The target is a TNase-like domain-containing protein from Alphaproteobacteria.

Target sequence: MLLQQGLARAFPLDDIPMLNDALYAAEATARAQNIGFWASARNALYAAGDEAVMAQKAGEFAIVTGPIRSATKVDGTVYLNFGDDWRTDFTIRLLWPIRRTLPKGQRDPSWWAHKTVEVRGVLEDLNGPLVTPLAPAQIRVLPASPTRQSDPAP

Starting nanobody, numbered sequentially like the target: EVQLAESGGGLVEPGGSLRLSCAASGRISSLYSVGWGRQAPGKQRELVATIYDNGILDYVDSVKGRFTISRDNAKNTVYLQMNSLKPEDTAVYYCNARTRAGKIPGDESWGQGTQVTVSS

The two are predicted to dock like this:
């Protein structure tokens, strides 16, 4: 309870929810009904493969969904890669202070490989789009299904 | 290469406080991370406090709640406020910086160190 509330306080910046569980429950309900923010939130929702679009949105809040291709560790930081080109592809950076708050199995980079995740945060453009979660609750593993990745229509 | 110069070390009694300062030659706001490490006699150097480029802080458990890292980008200076000092905090304290190589950390630099001695 308190850990989730602390994670909610770190994210989002324009909302200081002490109501982390209530916020996510209300969010899920609103998303399912396409109401309010979610009726027009497609501008903030990206597939991990939309690198060029996200690169133009540096500094903006985003929610990004996609399957992780690989995970690598550099100096205690885990980088979750969504493509083969680390210079241009979307990446999630899990800094050690965030990683150590995860369940022990999830601290291992190999645990993340091939998981489909939803992550939220402010986009950076550092050799491709990057999100660095400020709290573990800002990255969530999604169930395996065809709908876990938002594909654009051909 | 970032050049780092520490100051503020000294001799202090258990329970006392010290504030370390680190002047940097490069712009610290553009670094991947800045921090402090320490090396006690006969031990390997360890990072004890870090500020990442996005403002996230990290501390090792042995100093959490007692040490506070901060930075002043205008003065290009990193600080370590050390409270409730214990004899096991006795070490040479080094300022640390890492440059950025895109998303990942680049080259690491250490200062020459400042001695902190906690003894009654």

All structures and binding effects here are computed, and none has been tested by experiment.

## Trial 1: Y32F and P105Y

The starting nanobody is our first reference. Its Y32, in CDR1, hydrogen-bonds to target Y79 and lies against R93, while its P105, in CDR3, touches target V74. What happens to binding with Y32F and P105Y?

Result: It likely falls sharply, so the reference stays. The variant cannot be placed reliably on the target. Losing the hydroxyl at 32 or replacing the compact proline could be responsible.

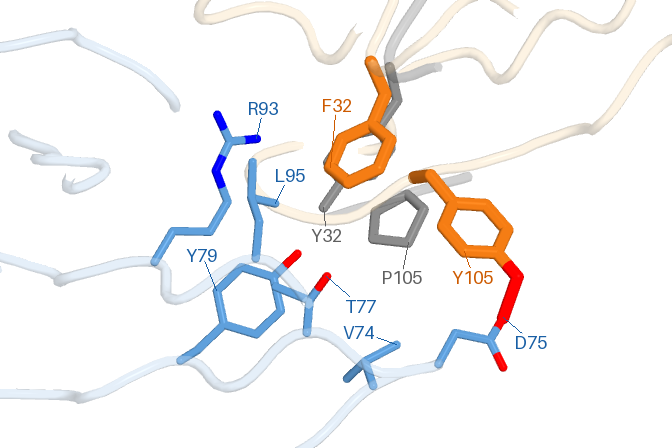
Y32F and P105Y near target V74, Y79 and R93, with old side chains gray, new ones orange and target residues blue. These views use one predicted model apiece and draw its polar contacts as dashes; a bond that most other predictions lack is treated as absent in the text.

## Trial 2: G102A

G102, in CDR3, only grazes target L126 and N127. Does binding get better or worse with G102A?

Result: Worse, the prediction says, and glycine remains. Alanine rests against target N127, but its methyl group may crowd the loop or restrict a backbone shape that glycine allows.

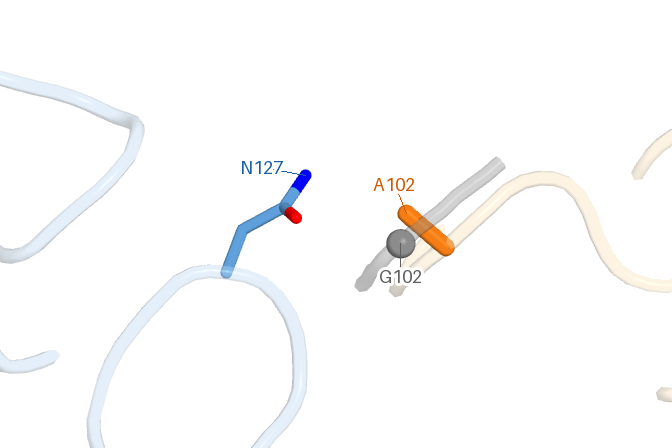
G102A beside target N127.

## Trial 3: D58N and Y59G

In CDR2, D58 touches target P97 and forms a salt bridge with R100, while the backbone of Y59 hydrogen-bonds to that same arginine. Would D58N with Y59G be worth keeping?

Result: Not especially; predicted binding barely changes, and the reference stands. N58 still touches target P97, but both bonds to R100 disappear. They seem dispensable, perhaps because the binder's framework D61 also pairs with R100 in the reference.

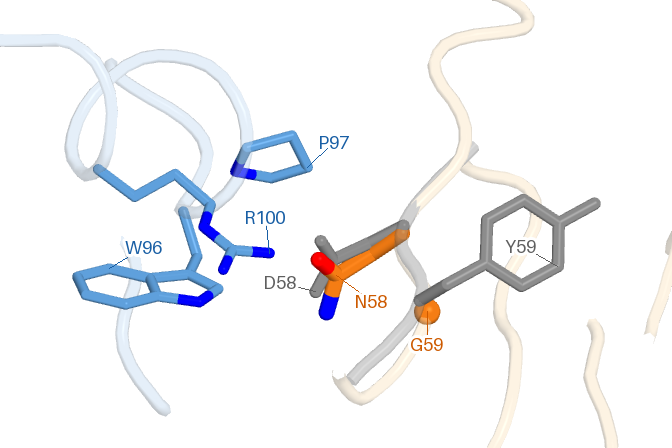
D58N and Y59G near target W96, P97 and R100.

## Trial 4: I56R and D58N

I56, in CDR2, nestles among target L95, P97, I98 and L134, and nearby D58 pairs with target R100. Is complex formation favored or disfavored by I56R with D58N?

Result: Strongly disfavored in the model, so neither is kept. No dependable complex emerges. Since D58N was tolerated alongside Y59G, suspicion falls on the arginine, which brings charge to a hydrophobic patch.

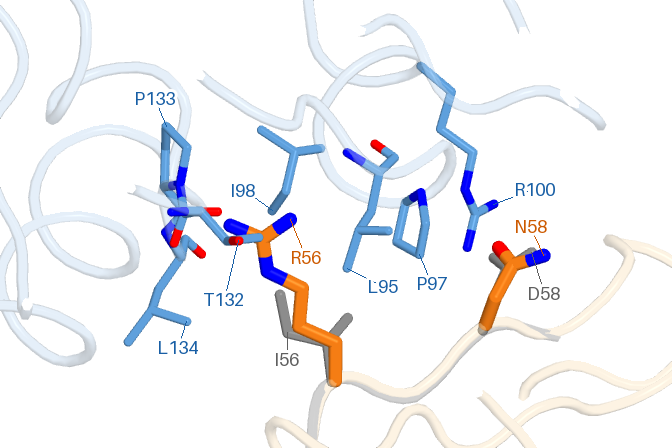
I56R and D58N laid onto the reference pose, near target L95, P97, I98, R100 and L134.

## Trial 5: K103M

K103, in CDR3, hydrogen-bonds to target T91 and the backbones of W86, D89 and N127. It also lies against target T91, L126, G128 and L130, and its own backbone bonds to Y79. Does K103M hurt or help binding?

Result: It is predicted to hurt badly, and lysine stays. The binder's placement becomes uncertain. Methionine is similarly long and flexible but lacks the ammonium group, suggesting that this site depends on a charged hydrogen-bond donor.

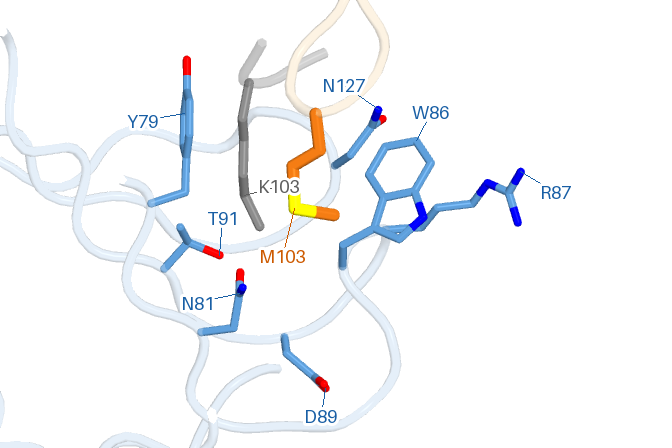
K103M laid onto the reference pose, near target W86, D89, T91 and N127.

## Trial 6: Y59T

Binder Y59 reaches target R100 through a backbone hydrogen bond. What happens to binding in the Y59T variant?

Result: It likely stays put, and the reference is unchanged. T59 only brushes target R100. As with glycine here, neither the ring nor the bond appears to matter much.

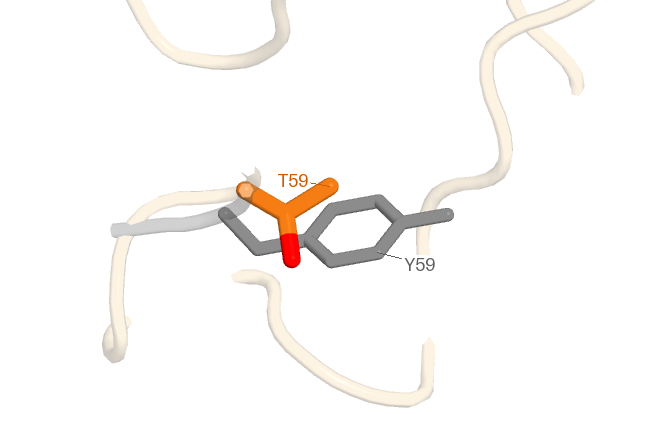
Y59T, with no target residue close enough to be drawn.

## Trial 7: I56R

Binder I56 sits against target L95, P97, I98 and L134. Is binding better or worse with I56R alone?

Result: Much worse, most likely, so isoleucine remains. Again no trustworthy complex forms, so arginine alone can account for the outcome of trial 4. Burying its charge among nonpolar side chains is probably too costly.

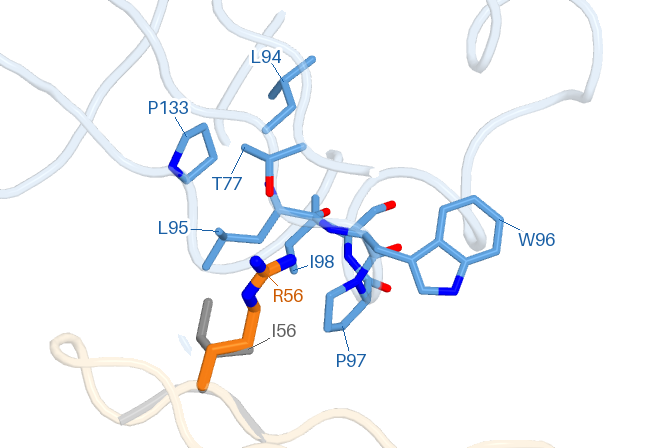
I56R laid onto the reference pose, near target L95, P97 and I98.

## Trial 8: N54H

N54, in CDR2, makes only glancing contact with target R93, L95, E124, T132 and L134. Would N54H be worth adopting?

Result: No, predicted binding declines steeply, and the reference holds. Yet H54 hydrogen-bonds to target E124 and presses against T132 and L134, and binder Y32 gains a bond to target T77. These contacts do not explain the decline, although the ring may be too bulky here.

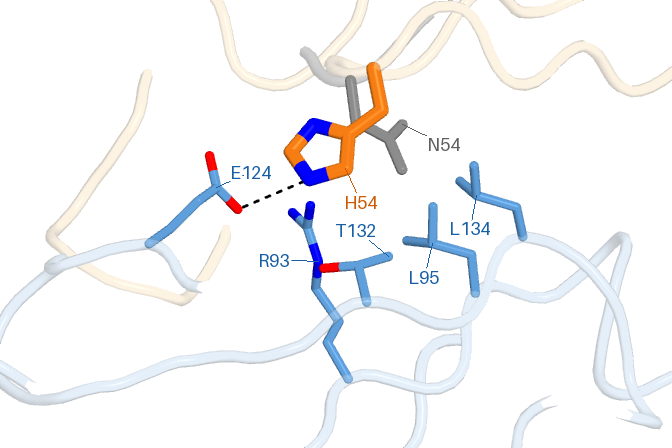
N54H among target R93, L95, E124, T132 and L134.

## Trial 9: R98L and I104D

In CDR3, R98 forms a salt bridge with target D75, and I104 leans on target Y79. Do R98L and I104D together favor or disfavor the complex?

Result: They are predicted to disfavor it heavily, and both are dropped. The model finds no convincing arrangement. One substitution removes a charge pair and the other puts a carboxylate where an aromatic ring meets the binder, so either could be at fault.

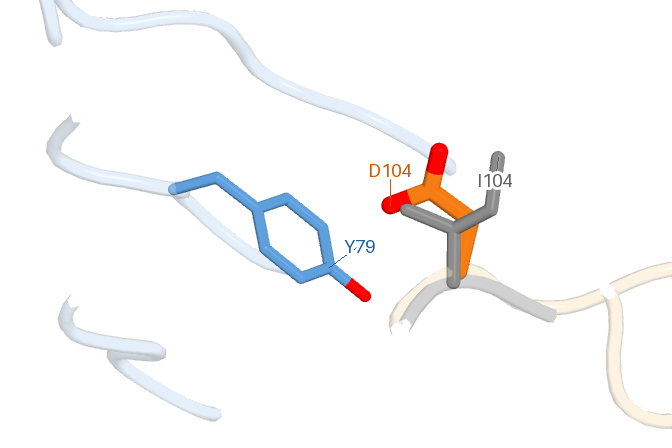
I104D beside target Y79.

## Trial 10: D58V

Binder D58 lies against target P97 and pairs with R100. Does D58V hurt or help binding?

Result: It likely hurts a great deal, so aspartate stays. The binder has no reliable position on the target. Lost charge alone is an unlikely cause, since asparagine was tolerated in trial 3. Valine's branched, nonpolar shape may suit this spot poorly.

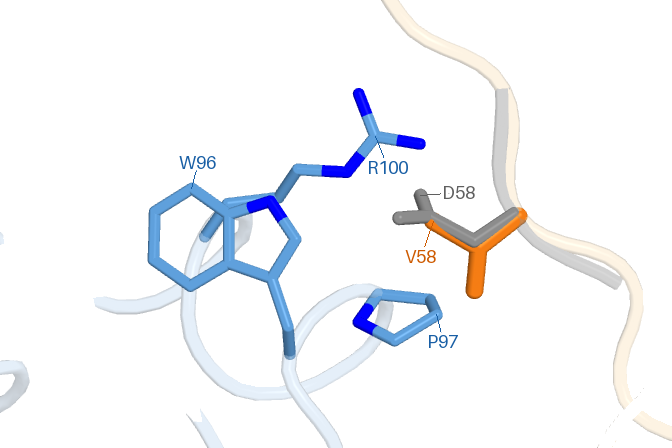
D58V laid onto the reference pose, near target W96, P97 and R100.

## Trial 11: S30D and L57T

S30, in CDR1, has no consistent contact with the target, and L57, in CDR2, just skims target P97. What happens to binding with S30D and L57T?

Result: It likely holds level, and neither is carried forward. Both positions remain peripheral, which probably explains the tolerance. Binder Y59 loses its backbone bond to target R100, again at little apparent cost.

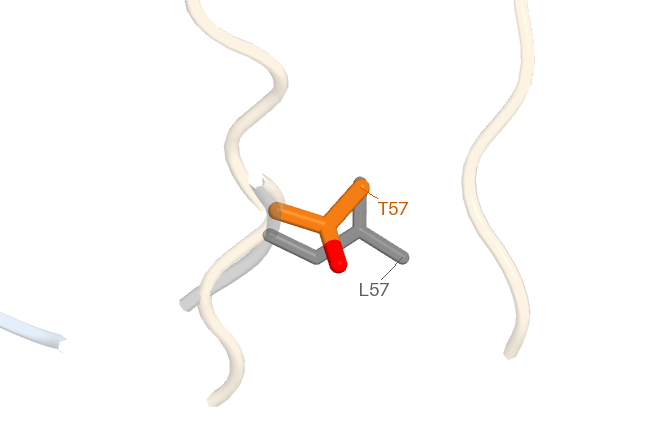
L57T, with no target residue near enough to be drawn.

## Trial 12: Y52W and I104L

Y52, in CDR2, rests on target L95 and P97, while binder I104 touches target Y79. Does binding get worse or better with Y52W and I104L?

Result: Better, most likely, and this variant becomes the reference. Both new residues keep the same partners. The larger tryptophan may cover the hydrophobic surface more fully, or leucine may fit target Y79 more snugly, but their effects cannot be separated.

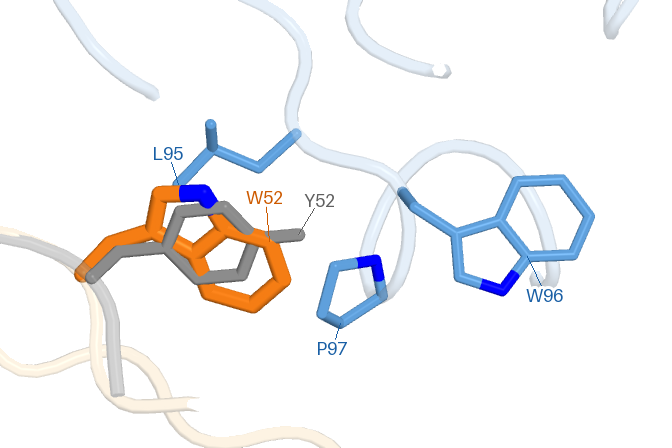
Y52W near target L95, W96 and P97.

## Trial 13: N54V and L57I

In the updated reference, N54 touches target T132, and L57 still skims target P97. Would N54V with L57I be worth keeping?

Result: Yes, predicted binding improves, and both join the reference. V54 contacts target T132 and L134, while I57 stays marginal. A compact nonpolar group may suit position 54 better than histidine's larger polar ring, though valine is not tested alone.

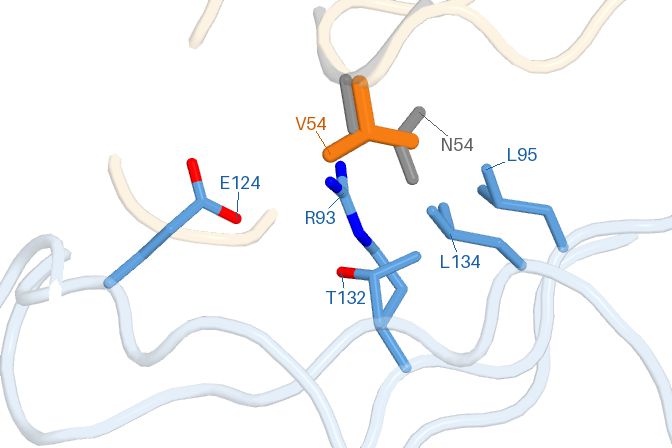
N54V near target L95, T132 and L134.

## Trial 14: I56L

Binder I56 still occupies the patch formed by target L95, P97, I98 and L134. Is complex formation favored or disfavored by I56L?

Result: Favored in the model, and leucine enters the reference. L56 gives up target P97 but keeps the other three. Binder D58 now lies against target W96 and R100, and binder Y59 regains its backbone bond to R100. Unlike arginine, leucine keeps the patch nonpolar, and its different branching may let CDR2 settle more closely.

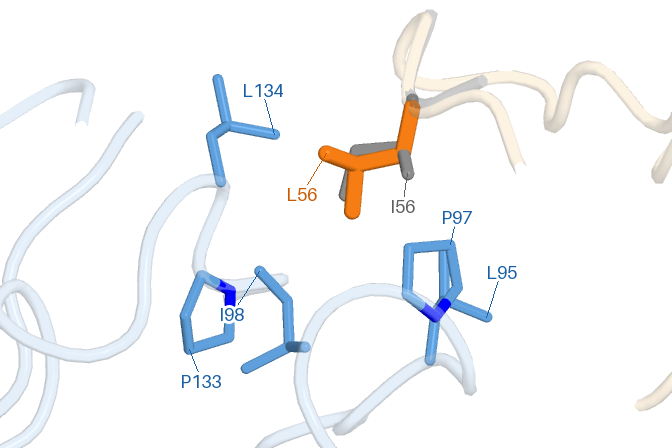
I56L among target L95, P97, I98 and L134.

## Trial 15: K103Y

Binder K103 still bonds to target T91 and the backbones of W86, D89 and N127. Does K103Y hurt or help binding?

Result: It is expected to hurt severely, so lysine is retained. The binder shifts, and Y103 instead touches and hydrogen-bonds to target D75. Binder Y32 and L104 lose target Y79, and binder P105 loses target V74. Like methionine, tyrosine apparently cannot replace lysine's charged tip.

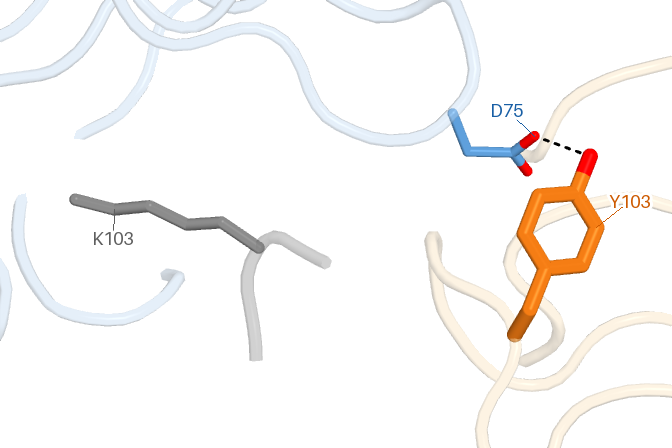
K103Y near target D75, with the old binder laid onto the new pose.

## What this target wants

The best design comes from trial 14 and carries Y52W, N54V, I56L, L57I and I104L. It is predicted to bind far better than the start, with a confidently modeled interface.

Final sequence: EVQLAESGGGLVEPGGSLRLSCAASGRISSLYSVGWGRQAPGKQRELVATIWDVGLIDYVDSVKGRFTISRDNAKNTVYLQMNSLKPEDTAVYYCNARTRAGKLPGDESWGQGTQVTVSS

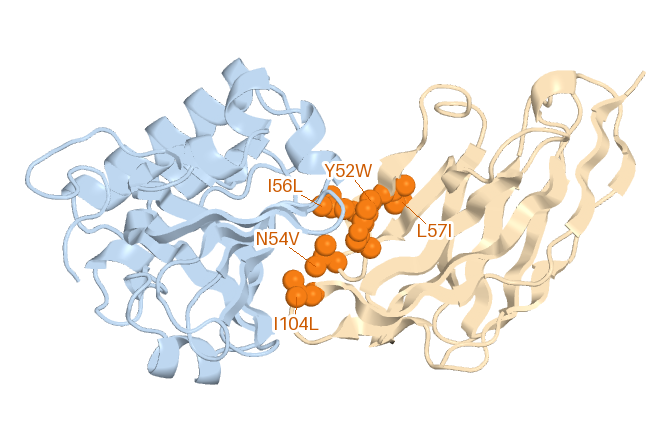
The final complex, with the target pale blue, the binder pale orange and side chains that differ from the start as orange spheres.

In CDR3, the predictions favor lysine at 103, bonding to target T91 and the surrounding backbone, with glycine before it. They also support keeping nonpolar L104 and P105 against target V74 and Y79, R98 paired with target D75, and CDR1's Y32 bonded to target T77 and Y79, although these four positions were changed only in pairs.

In CDR2, they favor hydrophobic coverage of target L95, W96, P97, I98 and L134, with a large aromatic at 52, a small nonpolar residue at 54 and leucine at 56. Position 58 appears to need a small polar side chain. Binder D53 and framework D61 form salt bridges with target R93 and R100, respectively, but their importance is untested. Binder positions 30, 57 and 59 seem tolerant.

The predictions argue against replacing K103 or G102, and against arginine at 56, histidine at 54 or valine at 58, even where a substitution adds contacts.